A nanobody against a PemK/MazF family toxin

The target is a PemK/MazF family toxin from a type II toxin-antitoxin system of Alphaproteobacteria: MTFEPFDVVVLPFPYSDRLAEKRRPALVVSAAGMGASLERLWVAMITTDRDRRLFGDASIGDPDAAGLPAASIIRASKIATIELTHVVRRAGRLATADQDAARLALKACAGF

The starting binder is a nanobody: EVQLVESGGGLVQAGGSLRLSCVASGIDLSKNFLAWYRQPPGNERDWVATIDQKDTDYADSVKGRFTVSRDNAKNTLYLQMNSLEPEDTATYYCWDELRGIWGQGTLVTVSS

Predicted complex (target, then binder):
């Protein structure tokens, strides 16, 4: 199973802050070669907590394309490394405009 | 053939209570990851509550008033809604995170 950057996946998120540890959607931000070679993904948090805005948050304009159940944001400041075998399913993929917004947010948070 | 069917919606006065049910067929709820979402008229769908095995979590707006539970013998997910407010008026949906499947929804109207 191969995942590309901007795929949306459902997985257990091991570094949740005050949210209960639960399976949730997340955004793949690692290169496909990393998953194939190391069996790991870097994922950014996706959350419906739109009332709290943090540096690096980006709105998802087309949640249906992403396979998301509700209006959501990407929280680029919350990145996790996830074992590939822990991925439950591929929910979808960000629409092009949302990929552009995610790139800007990730770049701002990563400092490159 | 996997289906989720919600019921229990209706008209209720503010301060009242309702219990919503989501009956699942074609899947075993004891191994599932389920949630309730709601869509107020003319608004985006919002997360309400999640149950993953015995772990539950709630949106801030419903904490202390709503309780999610599961009856595995009846293959049914419940949402007990107490102290209802007009702002709780919405169509309530059951969601299976593992399969990405919605129920058809049940309308709750809370009058002043």
């Amino acid at each position: 199973m191969t995942f590309e950057p901007f795929d949306v996946v459902v997985l257990p998120f091991p570094y949740s802050d005050r949210l209960a540890e639960k399976r949730r959607p997340a955004l793949v931000v690692s290169a496909a070669g990393m998953g194939a070679s190391l069996e790991r993904l870097w994922v950014a948090m996706i959350t419906t907590d739109r009332d709290r805005r943090l540096f690096g948050d980006a709105s998802i304009g087309d949640p249906d394309a992403a396979g998301l159940p509700a209006a959501s944001i990407i929280r680029a400041s919350k990145i996790a490394t996830i074992e590939l075998t822990h991925v439950v399913r591929r929910a979808g993929r960000l629409a092009t405009a949302d990929q552009d917004a995610a790139r800007l947010a990730l770049k701002a948070c990563a400092g490159f | 053939e996997v289906q989720l069917v919600e019921s229990g919606g209706g008209l209720v006065q503010a301060g009242g209570s309702l219990r919503l049910s989501c009956v699942a067929s074609g899947i075993d709820l004891s191994k599932n990851f389920l949630a309730w979402y709601r869509q107020p008229p003319g608004n985006e769908r919002d997360w309400v509550a999640t149950i993953d095995q015995k772990d539950t979590d709630y949106a801030d707006s419903v904490k202390g008033r709503f309780t999610v539970s599961r009856d595995n013998a009846k293959n049914t997910l419940y949402l007990q809604m107490n102290s209802l407010e007009p702002e709780d008026t919405a169509t309530y949906y059951c969601w299976d995170e593992l399969r990405g499947i919605w129920g058809q929804g049940t309308l709750v109207t809370v009058s002043s």

Residues are numbered sequentially along each chain, without an antibody numbering scheme. All structures and outcomes here are computed, and none has been measured.

The site combines basic side chains with a small nonpolar patch. Phe33 in the binder's CDR1 and Leu98 in CDR3 rest against target Arg23. In CDR2, Asp52 and Asp57 form salt bridges with target Arg23 and Lys22, respectively, while Glu97 in CDR3 makes a backbone hydrogen bond to target Arg89. The binder's Tyr37, Trp95 and Trp102 gather around target Pro69.

The first step changes Leu98 to Trp, replacing the CDR3 side chain that lies against target Arg23. The variant ranks lower than the starting design. It has no reliable modelled pose, so its contacts cannot be read, but the indole may be too bulky for the space leucine occupies.

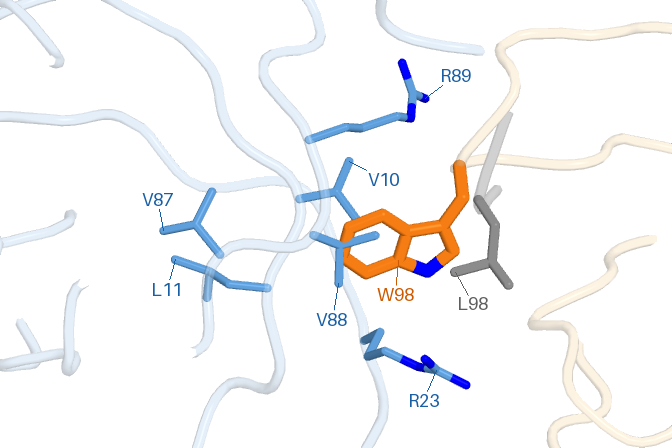
Leu98 to Trp, overlaid on the earlier pose near target Arg23, Val88 and Arg89, with the old side chain gray, the new one orange and target residues blue. Only one of the repeated predictions is pictured each time, with dashes for its possible hydrogen bonds; the text follows the consensus of the predictions, so the two can differ.

The next step combines Phe33 to Tyr, Asp57 to His and Arg99 to Ser. Phe33 contacts target Arg23, Asp57 pairs with target Lys22, and Arg99 in CDR3 only grazes target Arg89. Together they come out behind in the prediction, and the binder cannot be placed with confidence. Losing an acid beside a basic surface may contribute, though no single substitution can be blamed.

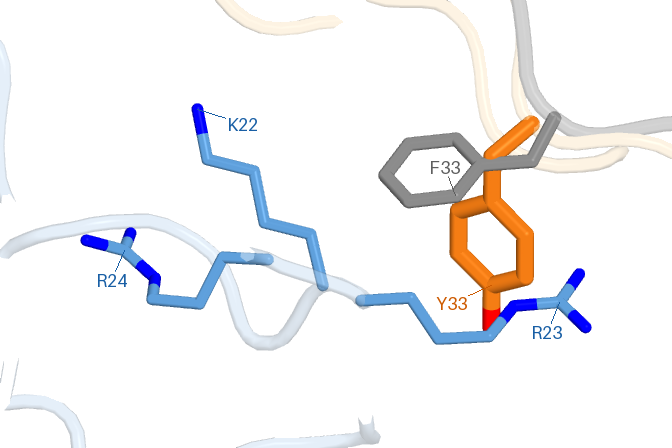
Phe33 to Tyr, overlaid on the earlier pose beside target Lys22, Arg23 and Arg24.

Changing Glu97 to Thr alters the residue whose backbone bonds to target Arg89. This design also ranks lower, with an uncertain pose. Threonine keeps the same backbone atoms, so the cause may lie in its shorter reach or in branching close to the main chain.

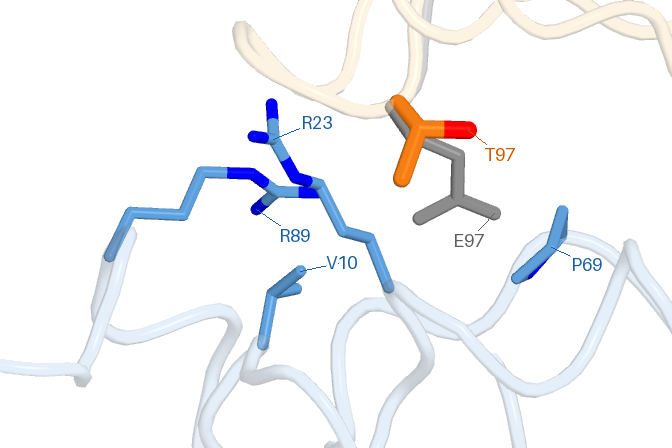
Glu97 to Thr, with target Val10, Arg23, Pro69 and Arg89.

Arg99 to Gln is tried alone, at the position that skims target Arg89. It comes out ahead in the prediction and becomes the best design so far. Glutamine makes just as little contact, so the contacts do not explain the gain. Removing a positive charge near a target arginine plausibly eases repulsion.

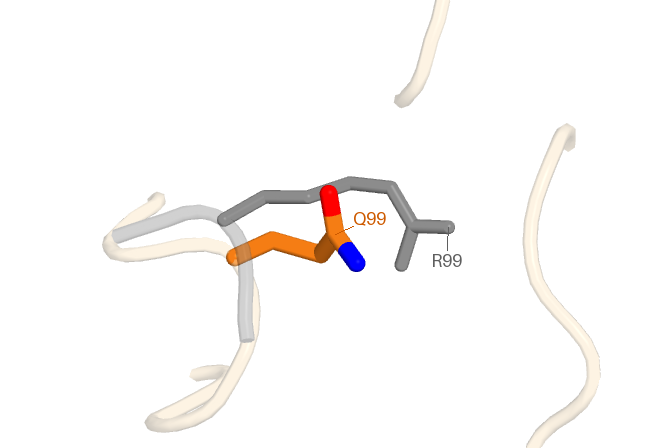
Arg99 to Gln, with no target residue close enough to be drawn.

On that background, Phe33 to Gln replaces the CDR1 ring lying against target Arg23. The design ranks far higher, and the substitution is carried forward with Gln99. Gln33 rests on target Lys22 and hydrogen bonds to the backbone of Arg23. The binder's Thr50 and Asp52 also engage Lys22, and its Lys54 forms a salt bridge with target Glu21. A flexible amide can satisfy an exposed backbone group as a phenyl ring cannot, which probably helps seat the neighbouring residues.

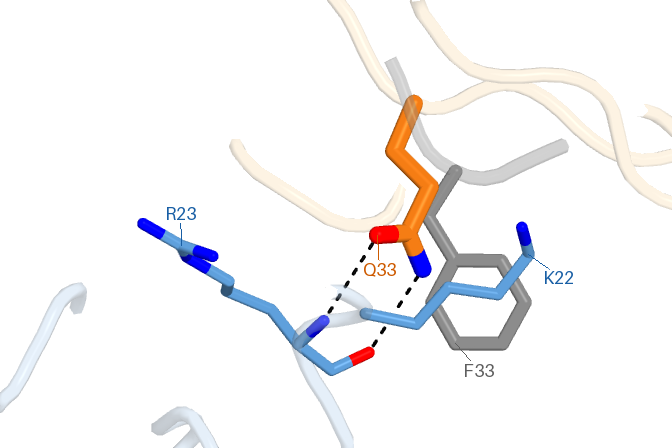
Phe33 to Gln, beside target Lys22 and Arg23.

Next door in CDR1, Asn32 to His changes a residue with no lasting target contact. The prediction is about level, and Asn32 stays. Histidine finds no partner either. Binder Asp52 no longer nestles against Lys22, and the salt bridge from Lys54 to target Glu21 disappears, suggesting that these contacts count for little.

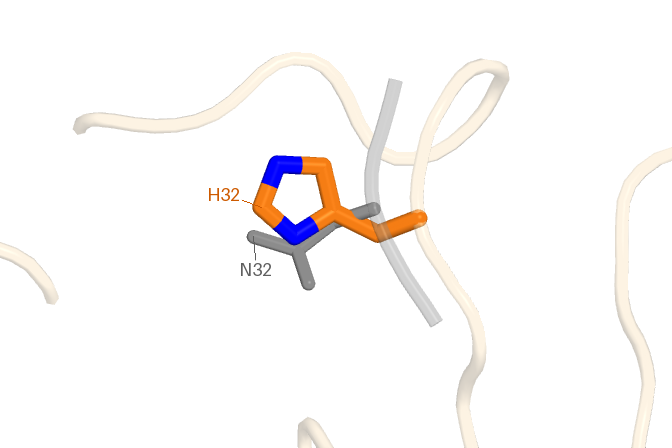
Asn32 to His, with no target residue near enough to show.

Another step joins Asp52 to Leu, Asp57 to Leu and Glu97 to Asn. In the best design so far, these acids form salt bridges with target Lys22, Arg18 and Arg89, respectively, and Glu97 also touches Val10 and keeps its backbone bond. The variant falls far behind in the prediction. No dependable pose emerges. Stripping so much negative charge from a surface facing basic residues is a likely cause, but the individual effects cannot be separated.

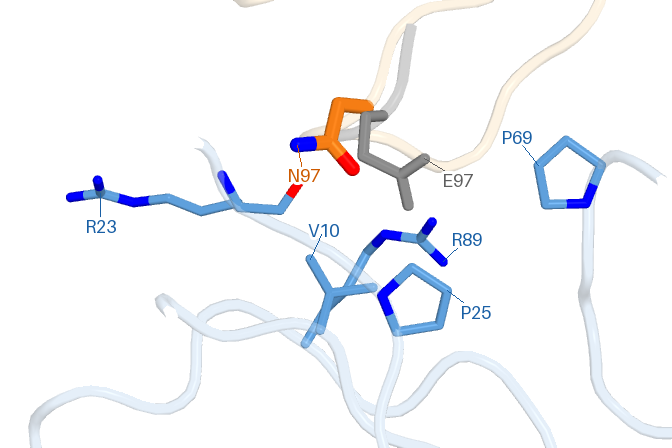
Glu97 to Asn, overlaid on the earlier pose among target Val10, Arg23, Pro25 and Arg89.

Gln99 to Tyr revisits the CDR3 position that brushes target Arg89. It ranks far lower. Tyrosine gains no real contact, and the binder shifts, losing Asp52's hold on target Lys22 and a hydrogen bond from framework Arg45 to the backbone of target Pro69. The ring may disturb how the loop sits while offering nothing in return.

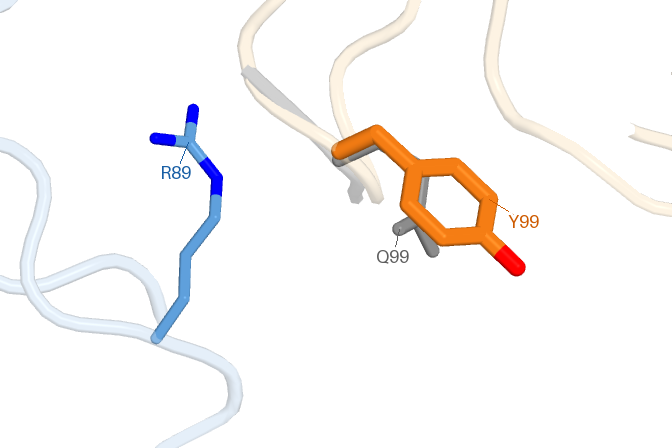
Gln99 to Tyr, near target Arg89.

Asp57 to Ser removes the CDR2 carboxylate paired with target Arg18. The result is a lower rank. Serine makes only glancing contact with target Lys22, and the salt bridges from binder Asp52 to Lys22 and from Lys54 to Glu21 are lost too. The acid probably helps hold CDR2 against this charged stretch.

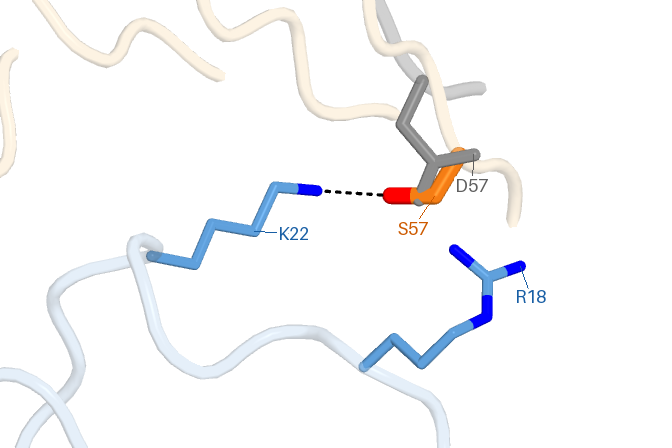
Asp57 to Ser, with target Arg18 and Lys22.

Gln33 to Arg replaces the amide that lies on target Lys22 and bonds to the Arg23 backbone. This comes out far behind in the prediction, without a trustworthy pose. Arginine can donate hydrogen bonds, but it is longer and brings positive charge to a run of Lys22, Arg23 and Arg24, where repulsion would be expected.

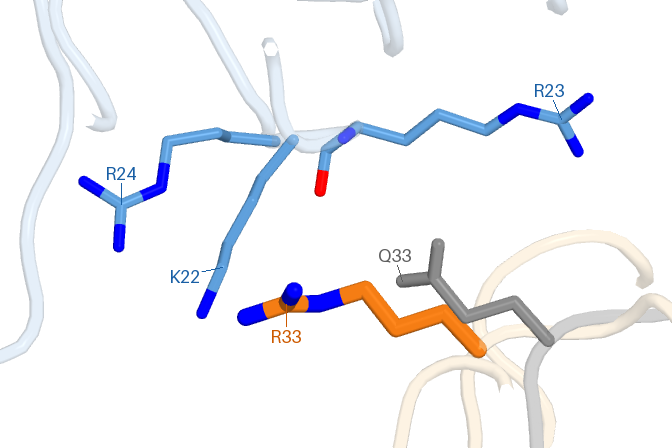
Gln33 to Arg, beside target Lys22, Arg23 and Arg24.

Glu97 to Asp shortens the side chain that touches target Val10 and pairs with Arg89. Although the charge is unchanged, the design ranks far lower. The backbone bond to Arg89 survives, but the salt bridge and the Val10 contact go, along with several CDR2 contacts. As with threonine, insufficient reach is a reasonable explanation.

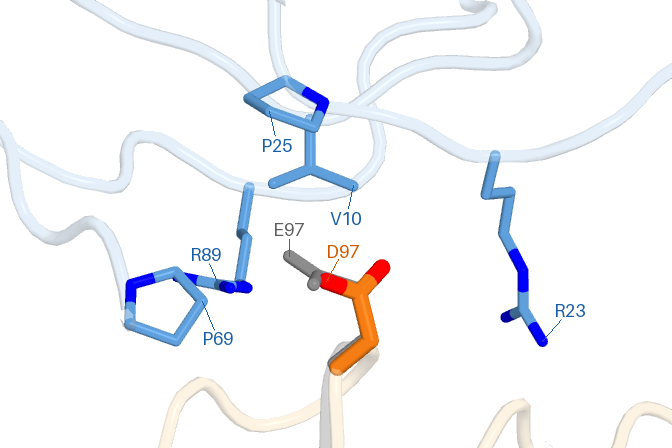
Glu97 to Asp, among target Val10, Arg23, Pro25 and Arg89.

Thr56 to Trp puts a large ring at a CDR2 position with no persistent target contact. The ranking hardly moves, and Thr56 is retained. Tryptophan also stays clear of the target. Binder Thr50 and Asp52 loosen against Lys22, and framework Glu44 loses a salt bridge with target Arg50, at no evident cost.

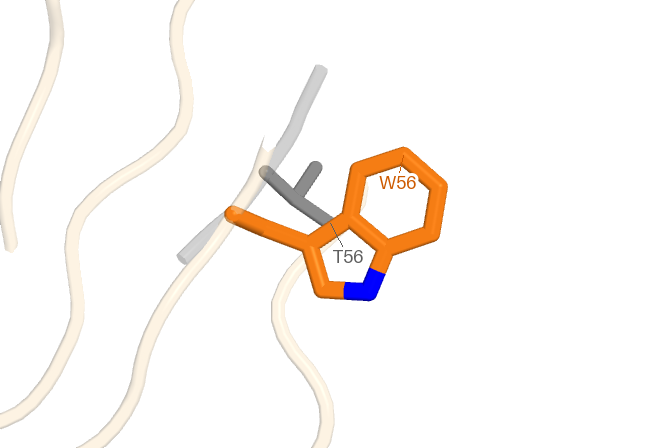
Thr56 to Trp, with no target residue within drawing range.

The following step makes Lys54 to Asp, Glu97 to Leu and Leu98 to Asp. Lys54 pairs with target Glu21, Glu97 contacts Val10 and Arg89, and Leu98 lies against Arg23 and Val88. The combination comes out ahead in the prediction, and all three substitutions enter the best design so far.

Leu97 now fits against target Val10, Arg23 and Pro25 while keeping the backbone bond to Arg89. Asp98 forms a salt bridge with Arg23, and Asp54 has no steady partner. Binder Asp52 switches from Lys22 to Arg23, Thr50 leaves Lys22, and Lys31 gains a backbone hydrogen bond to Arg23. Exchanging the acidic and nonpolar positions in CDR3 seems to suit the surface beneath each, although no substitution can be credited alone.

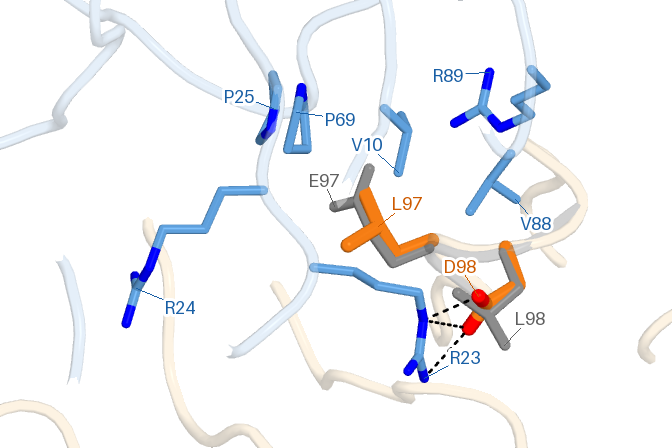
Glu97 to Leu and Leu98 to Asp, with target Val10, Arg23, Pro25, Val88 and Arg89.

Leu97 to Tyr enlarges the side chain nestled among target Val10, Arg23 and Pro25. The variant ranks far lower. Tyrosine keeps the backbone bond but loses that packing. In the framework, Asp46 gains a salt bridge with target Arg50, while Glu44 comes close to the like-charged target Asp49. The recess appears to accept leucine or glutamate but not a long, rigid ring.

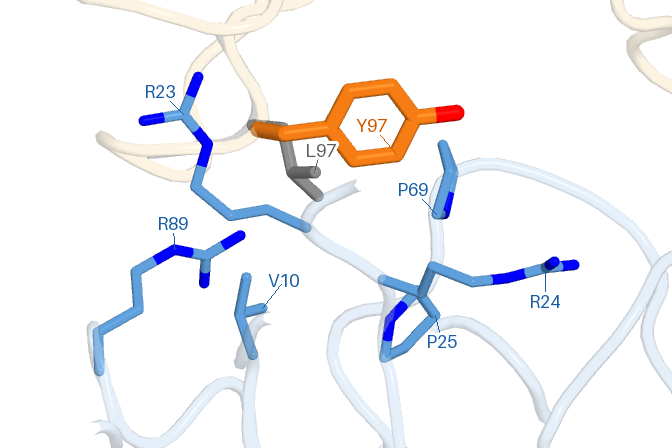
Leu97 to Tyr, among target Val10, Arg23, Pro25 and Arg89.

Gly100 to Leu adds a side chain where CDR3 only just meets target Arg89. The prediction puts it far behind. Leu100 does contact target Arg89 and Ala91, but binder Leu97 loses its backbone bond to Arg89. The added bulk may push the loop out of register.

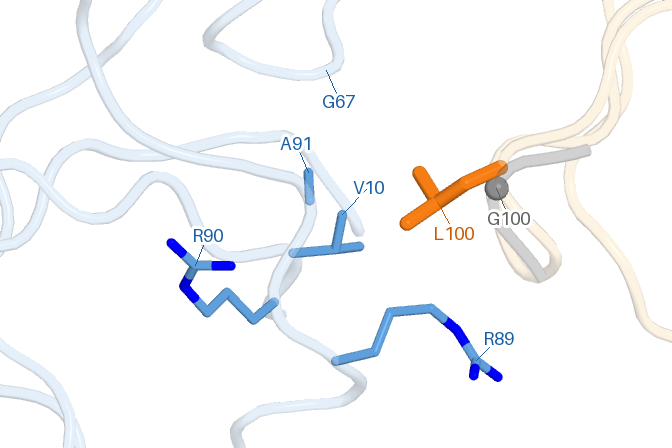
Gly100 to Leu, near target Arg89, Arg90 and Ala91.

Gly100 to Gln offers a polar side chain at the same lightly touching position. It too ranks far lower. Gln100 hydrogen bonds to target Arg89 and the Ala91 backbone, and Asp46 pairs with target Arg50. However, Leu97 loses contact with target Pro25, Asp98 its packing on Arg23, and Lys31 its bond to Arg23. Both replacements add local contacts while disrupting others, suggesting that the loop needs glycine's small size or backbone freedom.

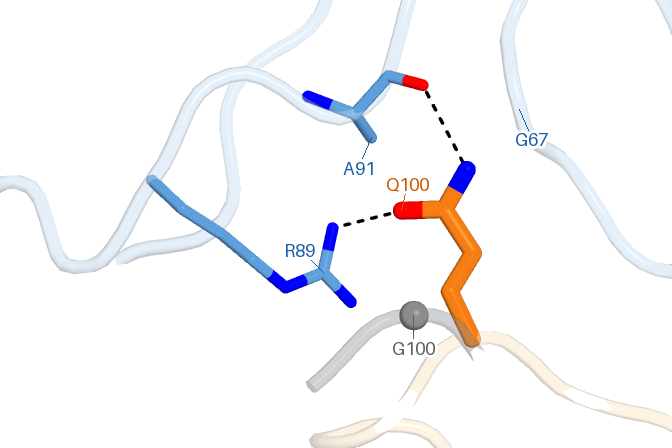
Gly100 to Gln, with target Gly67, Arg89 and Ala91.

Asp98 to Trp replaces the acid that leans on and pairs with target Arg23. This design comes out far behind in the prediction. The binder adopts a different pose, with Trp98 against target Arg24, Pro25, Ile46, Thr47, Thr48 and Pro69, and hydrogen bonded to Ser72. As in the first step, tryptophan seems not to fit the original arrangement, and its broad new contact does not compensate.

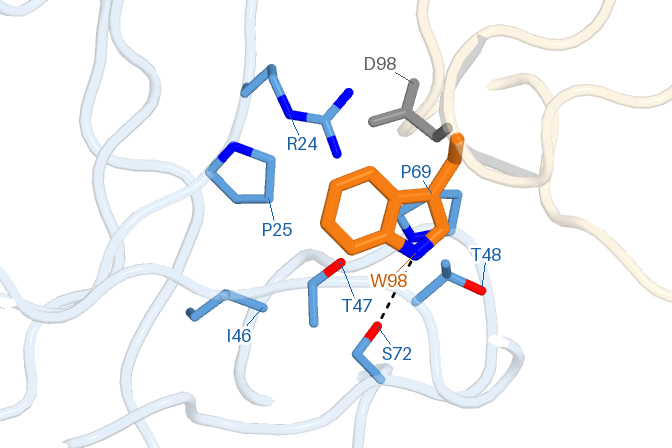
Asp98 to Trp, with the old binder overlaid on the new pose near target Arg24, Pro25, Pro69 and Ser72.

Asp98 to Glu lengthens that same partner of target Arg23 while preserving its charge. The variant ranks lower. Glutamate keeps the salt bridge and packing and adds a backbone bond to target Arg89, so the contacts do not account for the decline. Its greater flexibility may carry a cost.

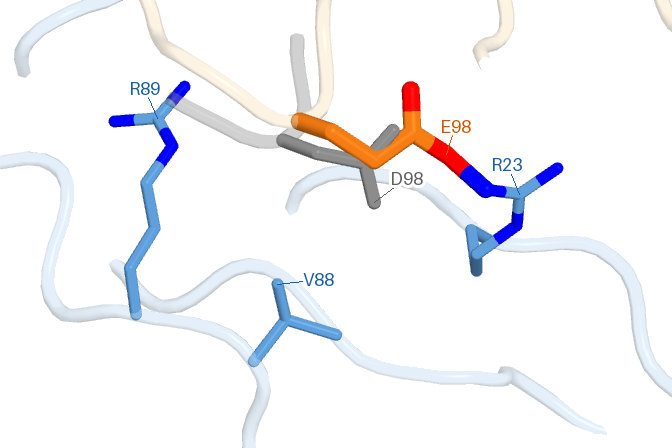
Asp98 to Glu, with target Arg23, Val88 and Arg89.

Lys31 to Asp reverses the charge of the CDR1 residue whose backbone bonds to target Arg23. The two designs rank about equally, and Lys31 stays. The bond persists with aspartate, as expected of a contact made through the main chain.

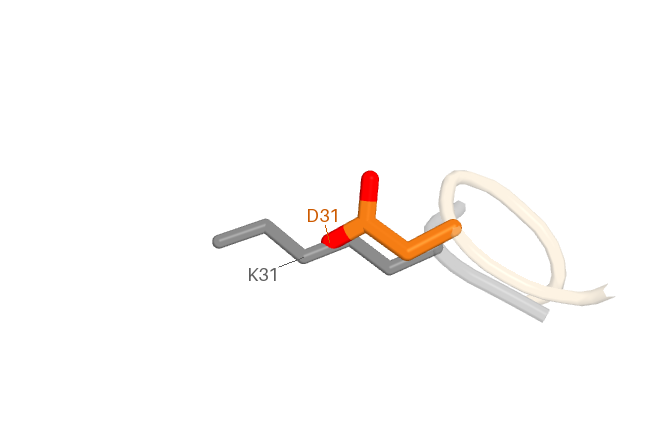
Lys31 to Asp, with no target residue close enough to appear.

The best design overall carries Phe33 to Gln, Lys54 to Asp, Glu97 to Leu, Leu98 to Asp and Arg99 to Gln. It ranks far higher than the start, and its interface is predicted with confidence.

Its sequence is: EVQLVESGGGLVQAGGSLRLSCVASGIDLSKNQLAWYRQPPGNERDWVATIDQDDTDYADSVKGRFTVSRDNAKNTLYLQMNSLEPEDTATYYCWDLDQGIWGQGTLVTVSS

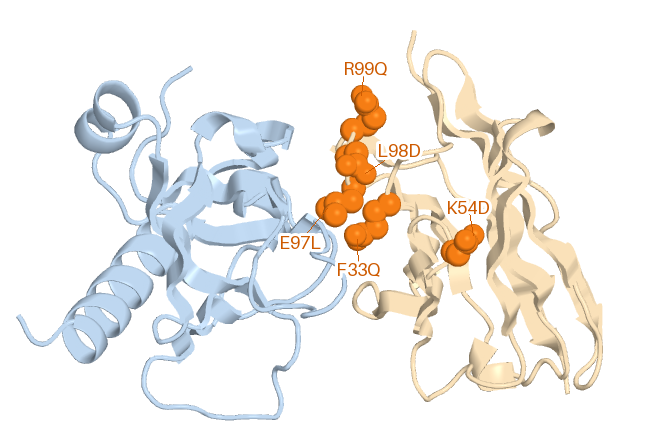
The whole final complex, with the target pale blue, the binder pale orange and side chains that differ from the start as orange spheres.

For this target, the predictions favor a binder organized around target Arg23, with Asp52 and Asp98 pairing with its charge, Gln33 bonding to its backbone, and the main chain at position 31 adding support. They favor a medium-sized side chain at binder position 97, leucine in the best design, that reaches target Val10 and Pro25 while its backbone holds Arg89. Binder Tyr37, Trp95 and Trp102 cover target Pro69, and Arg45 and Glu44 add polar links to Pro69 and Arg50, though none of these binder positions is varied.

The predictions also favor keeping an acid at binder position 57, glutamine at 99 and glycine at 100, while 31, 32 and 56 tolerate the substitutions tried. They weigh against positive charge at 33 or 99, short polar side chains at 97, and large rings at 97 to 99. Extra contacts are not predicted to help when they displace CDR3 from Arg23 and Arg89.